# Side-chain chemistry of a minibinder against a Bacteroidota glyoxalase

This site on a Bacteroidota glyoxalase sets aromatic and aliphatic side chains among charged ones, mostly on β-strands. A helical binder has to cover the nonpolar surface while accommodating polar groups that are costly to strip of water. The structures and binding outcomes described here all come from computation, and none is measured.

Target sequence: MITKLTHVNVWVINQDSAYDFYTNKLGFKVKLDLPMGQDGRWLTVTPPGQPDLELVLFPVSRSVFSGETIDSLKHLVQSGTFGVAVLTCDDIFATYEELSAKGVEFSKPPTKEFYGTEAIFKDDSGNWYSLAQLT

Starting minibinder, 76 residues: SVESIFEKGKKGMSEEEKEENKKEALKTLRVVAKVILKKGEVDEQRVYYAWMSFGIEEEEADDRMEALKEIIKELQ

Predicted starting complex, target first:
């Protein structure tokens, strides 16, 4: 019987840049940051309201992928191909202003939809998220 | 053991290269040991999972865990 989803991989181009984006800009908390030698870090972050759900900021690297796969995956991530998840907030206009002031790039500003108000932003690697205030 | 993880250098490595890899591996394991000894939700099992997730083979991960436990004892 499946019980929980505990870890979700987010493919990032540069873990130092992702650390700054997810912690200082999005306000996520570092859960684990372990050195892995020359292959990078086991770096996980949690949303403030979900301490049991870890996003693994997983580098596109040779420790996991072959050389050809690495180049293809980096290109797809940087091109904005992958949507990661939907994030929720209590006040999307205030959140939008806060994140914009920190330099977060929004491809869609807060827009009224039938399910609530939604915005779309990209992380530092090119991954995108839906940000929603649900009704 | 600690000695066994250092004997797994790639073929063709010089003795100088193997010794440098040993130093780097030990430095990394000491950082990990300090993280575990710091109170929180980090334990040896979480570290092992991280190694396996990064593609470390089970035999090497077992060797690293044995070395890590020895380092933790040393630091306590």

Each mutant is made from, and compared with, the best design so far, called the template.

## The loops and the end of helix 2

Replacing binder isoleucine 5 with leucine leaves predicted binding about unchanged. Neither side chain makes a lasting contact with the target from this loop, and the template keeps Ile5.

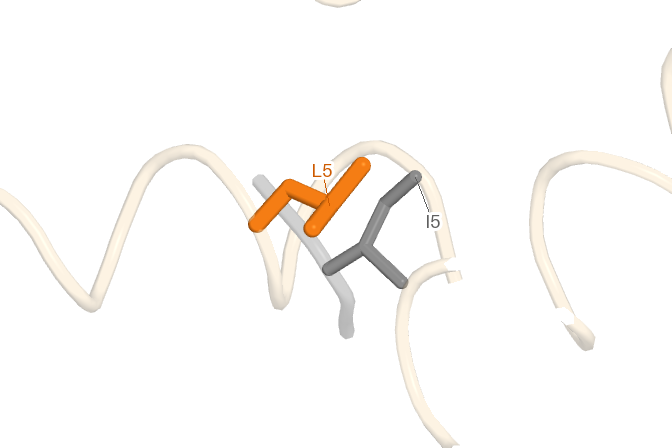
Isoleucine 5 (gray) to leucine (orange), with no target residue, blue in other close-ups, near enough to draw. These views use one predicted model apiece and draw its polar contacts as dashes; the text counts only contacts that most of the models share.

When you put glutamate 41 to aspartate and valine 47 to aspartate into the binder, predicted affinity falls. In the template, loop residue Glu41 forms a salt bridge with target Lys31, while Val47 on helix 2 grazes target Leu34. A shorter acid might reach the lysine less easily, and a charge might sit poorly beside leucine. The mutant cannot be placed reliably, however, and neither replacement is tested alone. Both are dropped.

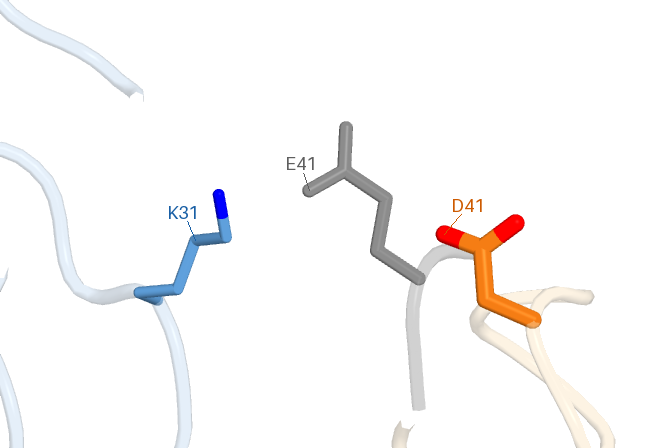
Glutamate 41 to aspartate beside target Lys31, with the mutant overlaid on the template's pose.

Versus the template, binder phenylalanine 54 to leucine is predicted to bind about equally well. The ring, on helix 2, lies against target Met36, Asp39, Arg41, Trp42, Phe58 and Pro59. Leucine retains Met36, Trp42 and Phe58, a nonpolar subset that seems sufficient in this template. Phe54 stays.

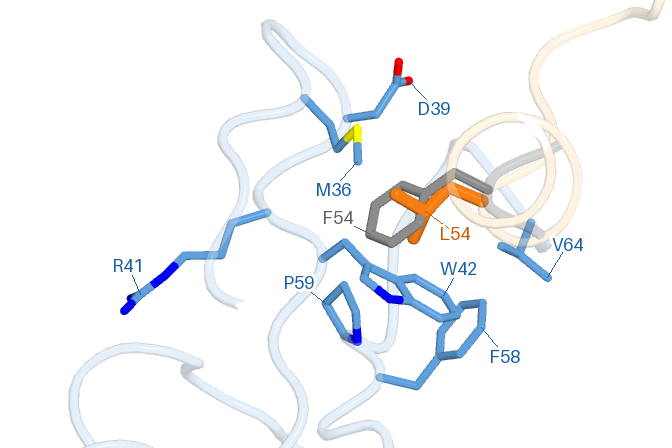
Phenylalanine 54 to leucine among target residues including Met36, Trp42 and Phe58.

Following binder threonine 28 to serine and glycine 55 to tyrosine, the target is expected to be bound less well. Thr28 on helix 1 rests against target Pro35, and Gly55, in the loop after helix 2, just reaches target Ser63. The pair removes a methyl group and puts a bulky ring at a flexible position, but the mutant's pose is too uncertain to show which matters. Neither is kept.

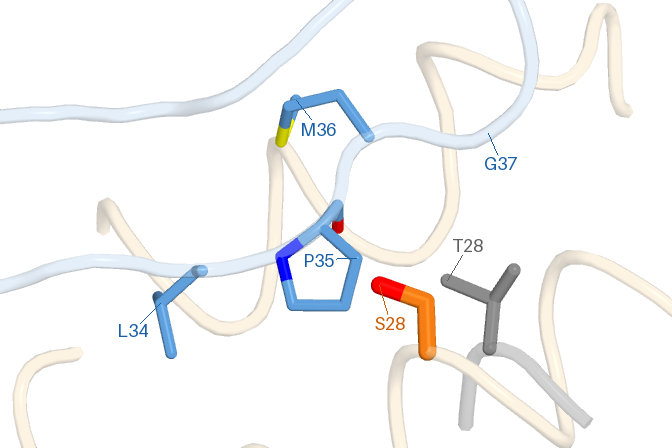
Threonine 28 to serine near target Leu34, Pro35, Met36 and Gly37, overlaid on the template's pose.

With binder glycine 55 to glutamine, modelled binding is essentially unchanged. The new side chain trades a marginal contact with target Ser63 for packing against target Val64. The position appears to have room for glutamine without profiting from it, and Gly55 remains.

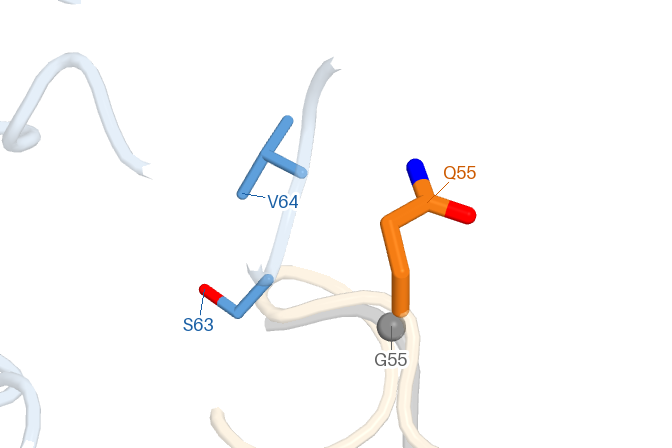
Glycine 55 to glutamine beside target Ser63 and Val64.

## Around target Leu34 and Pro35

When you change binder valine 47 to tyrosine, predicted affinity holds. Valine only brushes target Leu34, and the mutant has no trustworthy pose, so what the ring does is unclear. The template keeps Val47.

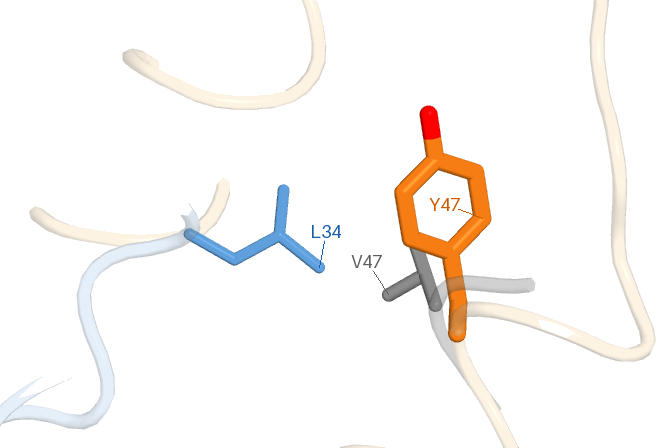
Valine 47 to tyrosine near target Leu34.

Compared with the template, binder valine 32 to glutamine binds far better in the prediction. Valine, on helix 1, touches target Pro35. Glutamine instead lies along target Leu34 and hydrogen bonds to the Pro35 backbone. Elsewhere, binder Lys39 gains a hydrogen bond to the backbone of target Lys31, and binder Thr28 leaves Pro35.

Glutamine probably suits this strand because its methylene groups can cover leucine while its amide donates to a backbone carbonyl, a bond that valine's side chain cannot make. This mutant becomes the template.

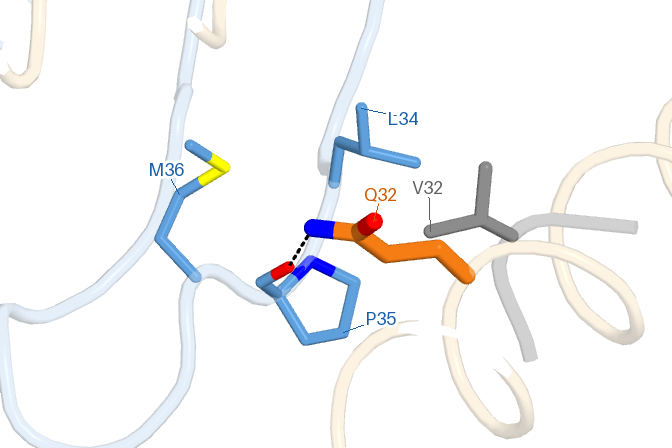
Valine 32 to glutamine beside target Leu34, Pro35 and Met36.

## Target His7, Trp42 and the nearby strands

After binder arginine 46 to glutamate, the target is predicted to be bound better. Arginine, on helix 2, forms a salt bridge with target Glu54 but also sits near the positive charge of target Lys31. Glutamate packs against target His7 and Trp42 and hydrogen bonds to both.

A carboxylate is a good acceptor for ring NH groups. These bonds, perhaps with relief from the lysine's repulsion, appear to outweigh both the lost salt bridge and the new like-charge approach to target Glu54. Glu46 joins the template.

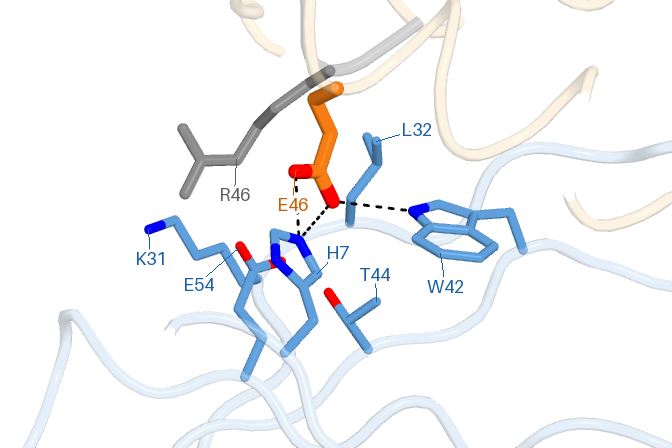
Arginine 46 to glutamate among target residues including His7, Lys31, Trp42 and Glu54.

Binder valine 31 to glutamate with glutamine 32 to isoleucine leaves computed binding roughly unchanged. Glu31 scarcely reaches target Pro35, which valine covers. Ile32 gives up the backbone hydrogen bond and target Leu34 to sit against Pro35. Binder Thr28 also returns to that proline, while binder Val35 leaves it. Redistributed packing may compensate, so the hydrogen bond does not look indispensable. The template retains Val31 and Gln32.

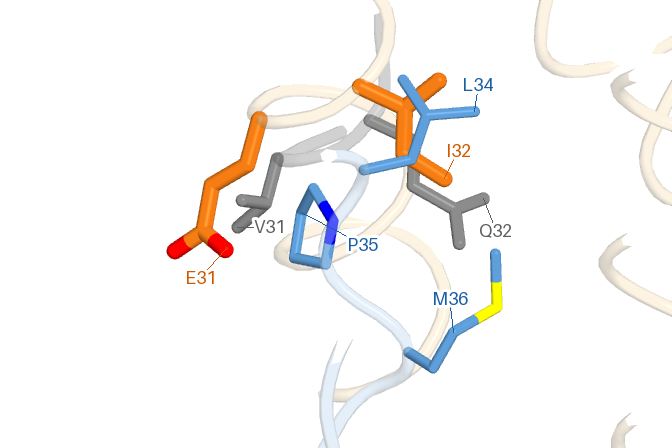
Valine 31 to glutamate and glutamine 32 to isoleucine beside target Leu34, Pro35 and Met36.

When you put alanine 50 to leucine and serine 53 to tryptophan into the binder, predicted affinity falls sharply. Both small helix 2 residues lie against target Trp42, and Ser53 also meets target Phe58. Leu50 still touches Trp42, but Trp53 merely skims Phe58. On helix 1, Val35 loses target Pro35, and Lys39 loses its contacts with target Lys31 and Leu32. The combined bulk may prevent the binder from seating closely, and both replacements are discarded.

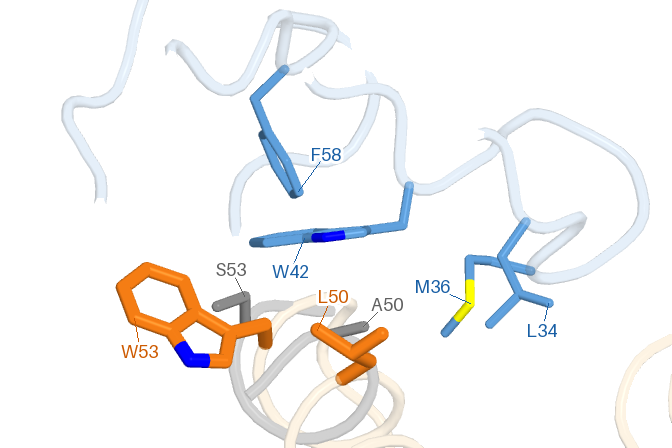
Alanine 50 to leucine and serine 53 to tryptophan with target Leu34, Met36, Trp42 and Phe58.

## The binder's N-terminal loop

Against the template, binder glutamate 7 to serine is modelled to bind about as well. Neither residue engages the target steadily, which probably makes the lost charge unimportant. Glu7 stays.

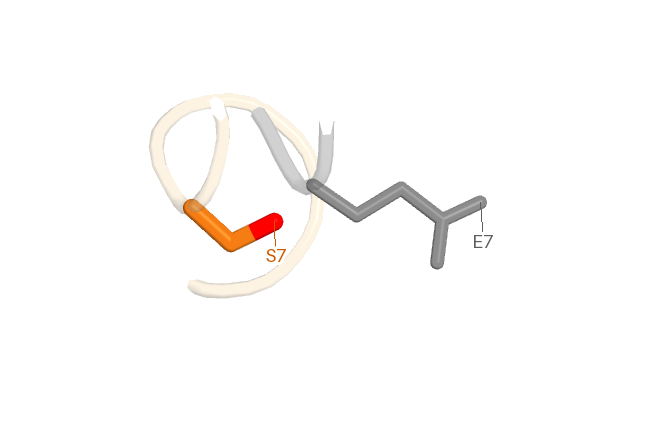
Glutamate 7 to serine, with no target residue close enough to show.

## The patch around target Met36 and Trp42

Following binder phenylalanine 54 to asparagine, the target is expected to be held more weakly. Of the ring's broad footprint, only the contact with target Met36 survives. Binder Ser53 also loses target Phe58, and binder Glu46 shifts its packing from target Trp42 to Leu32. A short polar amide is likely a poor cover for this largely nonpolar patch, and Phe54 is retained.

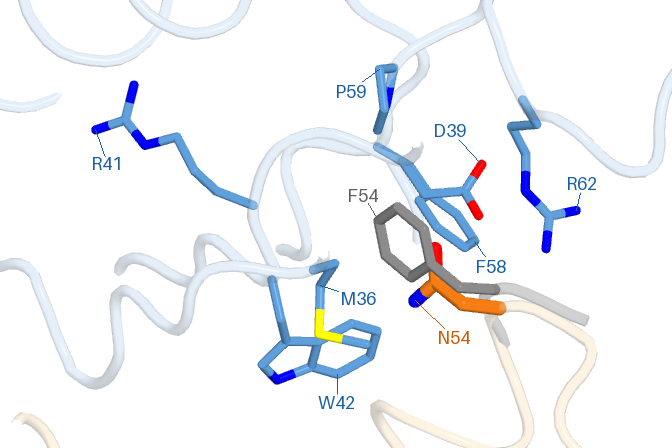
Phenylalanine 54 to asparagine among target residues including Met36, Trp42, Phe58 and Pro59.

Binder alanine 50 to phenylalanine weakens predicted binding. The ring adds target Leu34 and Met36 to alanine's contact with Trp42, but other binder residues lose their packing: Gln32 against target Leu34, Val35 against target Pro35, and Ser53 against target Trp42. The larger side chain seems to gain its contacts by displacing others. Ala50 stays.

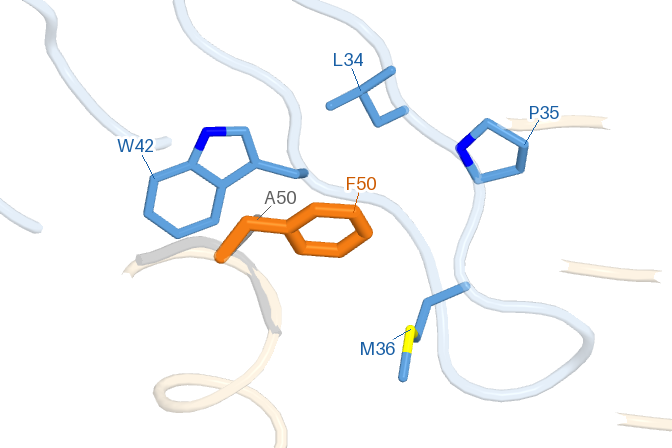
Alanine 50 to phenylalanine near target Leu34, Pro35, Met36 and Trp42.

## Helix 1 outside the contact surface

When you introduce asparagine 21 to tyrosine and arginine 30 to lysine into the binder, predicted affinity rises. Neither position has a persistent target contact before or after, so the contacts do not explain the gain, and it cannot be assigned to either replacement. Both enter the template.

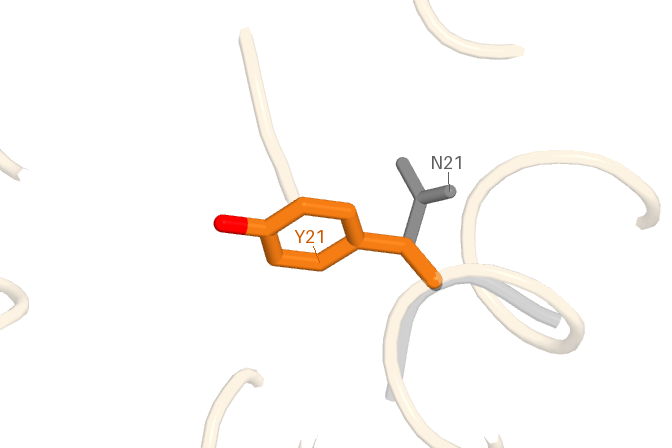
Asparagine 21 to tyrosine, with no target residue within drawing distance.

## The aromatic residues of helix 2

Versus the template, binder valine 47 to tyrosine with tyrosine 49 to threonine is predicted to bind worse. Tyr49 spans target His7 and Trp42, whereas threonine reaches only Trp42. Tyr47 lacks even valine's light touch on target Leu34, and binder Ile36 loses that leucine too. Because Tyr47 alone is neutral in an earlier template, removal of the Tyr49 ring is the likelier cause. Neither replacement is carried forward.

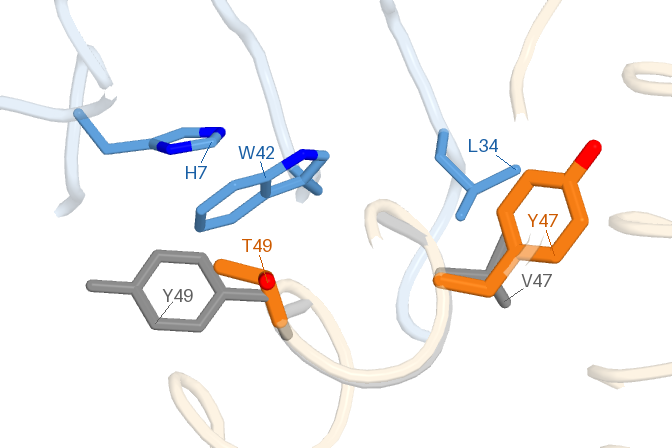
Valine 47 to tyrosine and tyrosine 49 to threonine with target His7, Leu34 and Trp42.

Following binder phenylalanine 54 to leucine in the current template, the target is predicted to be bound less well. Leucine touches target Met36, Asp39 and Phe58 but misses Arg41, Trp42 and Pro59. Binder Glu46 also trades its packing against Trp42 for target Leu32. In the starting design the same replacement keeps the Trp42 contact and is neutral, so coverage of that tryptophan may be the difference. Tolerance in one template need not carry over to another, and Phe54 stays.

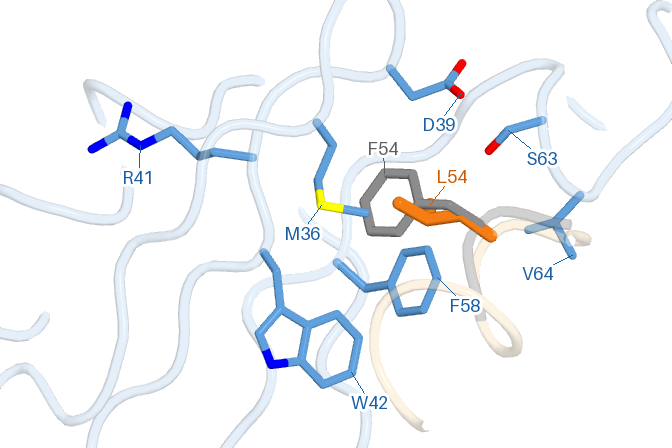
Phenylalanine 54 to leucine with target residues including Met36, Asp39, Trp42 and Phe58.

## Beside target Gly37 and His7

Binder threonine 28 to leucine with glutamate 46 to asparagine weakens modelled binding. Leu28 extends threonine's contact with target Met36 to Pro35 and Gly37. Asn46 hydrogen bonds to target Glu54 but gives up both the bonds and the packing with target His7 and Trp42. The shorter, neutral side chain may be unable to bridge those rings. The template is unchanged.

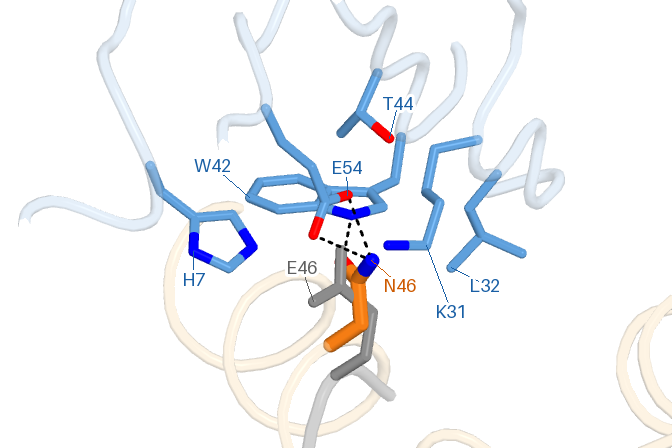
Glutamate 46 to asparagine among target residues including His7, Trp42 and Glu54.

When you change only binder threonine 28 to leucine, predicted affinity holds. Leucine again covers target Pro35, Met36 and Gly37, while binder Lys39 loses its packing against target Leu32. The wider contact brings no evident gain, and Thr28 stays. This result points to Asn46 as the likely liability in the preceding pair.

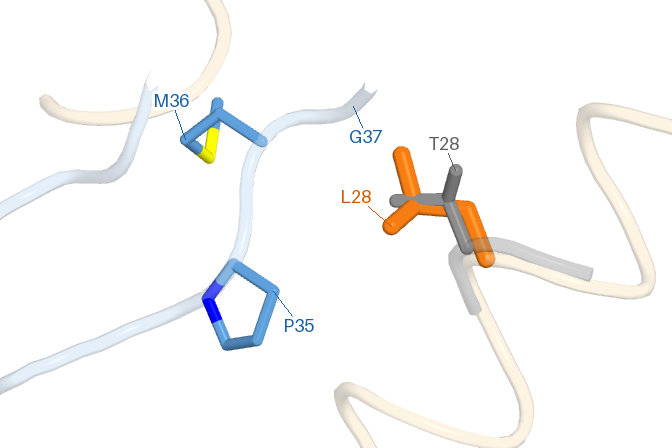
Threonine 28 to leucine beside target Pro35, Met36 and Gly37.

## The whole interface

The best design carries asparagine 21 to tyrosine, arginine 30 to lysine, valine 32 to glutamine and arginine 46 to glutamate. It is predicted to bind far better than the start, and its interface is modelled with confidence.

Final sequence: SVESIFEKGKKGMSEEEKEEYKKEALKTLKVQAKVILKKGEVDEQEVYYAWMSFGIEEEEADDRMEALKEIIKELQ

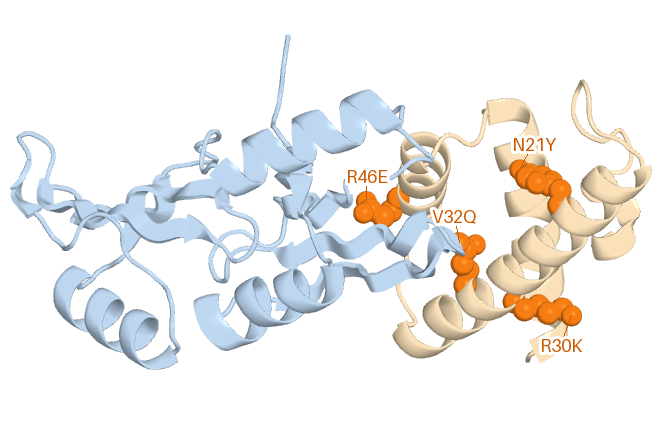
The final complex, with the target pale blue, the binder pale orange and side chains that differ from the start as orange spheres.

On binder helix 1, the predictions favor nonpolar packing combined with hydrogen bonds to the target backbone. Gln32 supplies both at target Leu34 and Pro35, although isoleucine paired with Glu31 does about as well. Binder Val31, Val35 and Ile36 cover the same stretch, and binder Lys39 bonds to the backbone of target Lys31. Binder Tyr21 and Lys30 are favored as a pair, for reasons the contacts do not reveal.

On helix 2, the predictions favor a close fit around target Trp42. That means glutamate at binder position 46 to bond with target His7 and Trp42, probably an aromatic ring at 49, small residues at 50 and possibly 53, and phenylalanine at 54. They argue against bulk at 50, alone or together with 53, against arginine or asparagine at 46, and against smaller or polar substitutes at 54 in this final setting.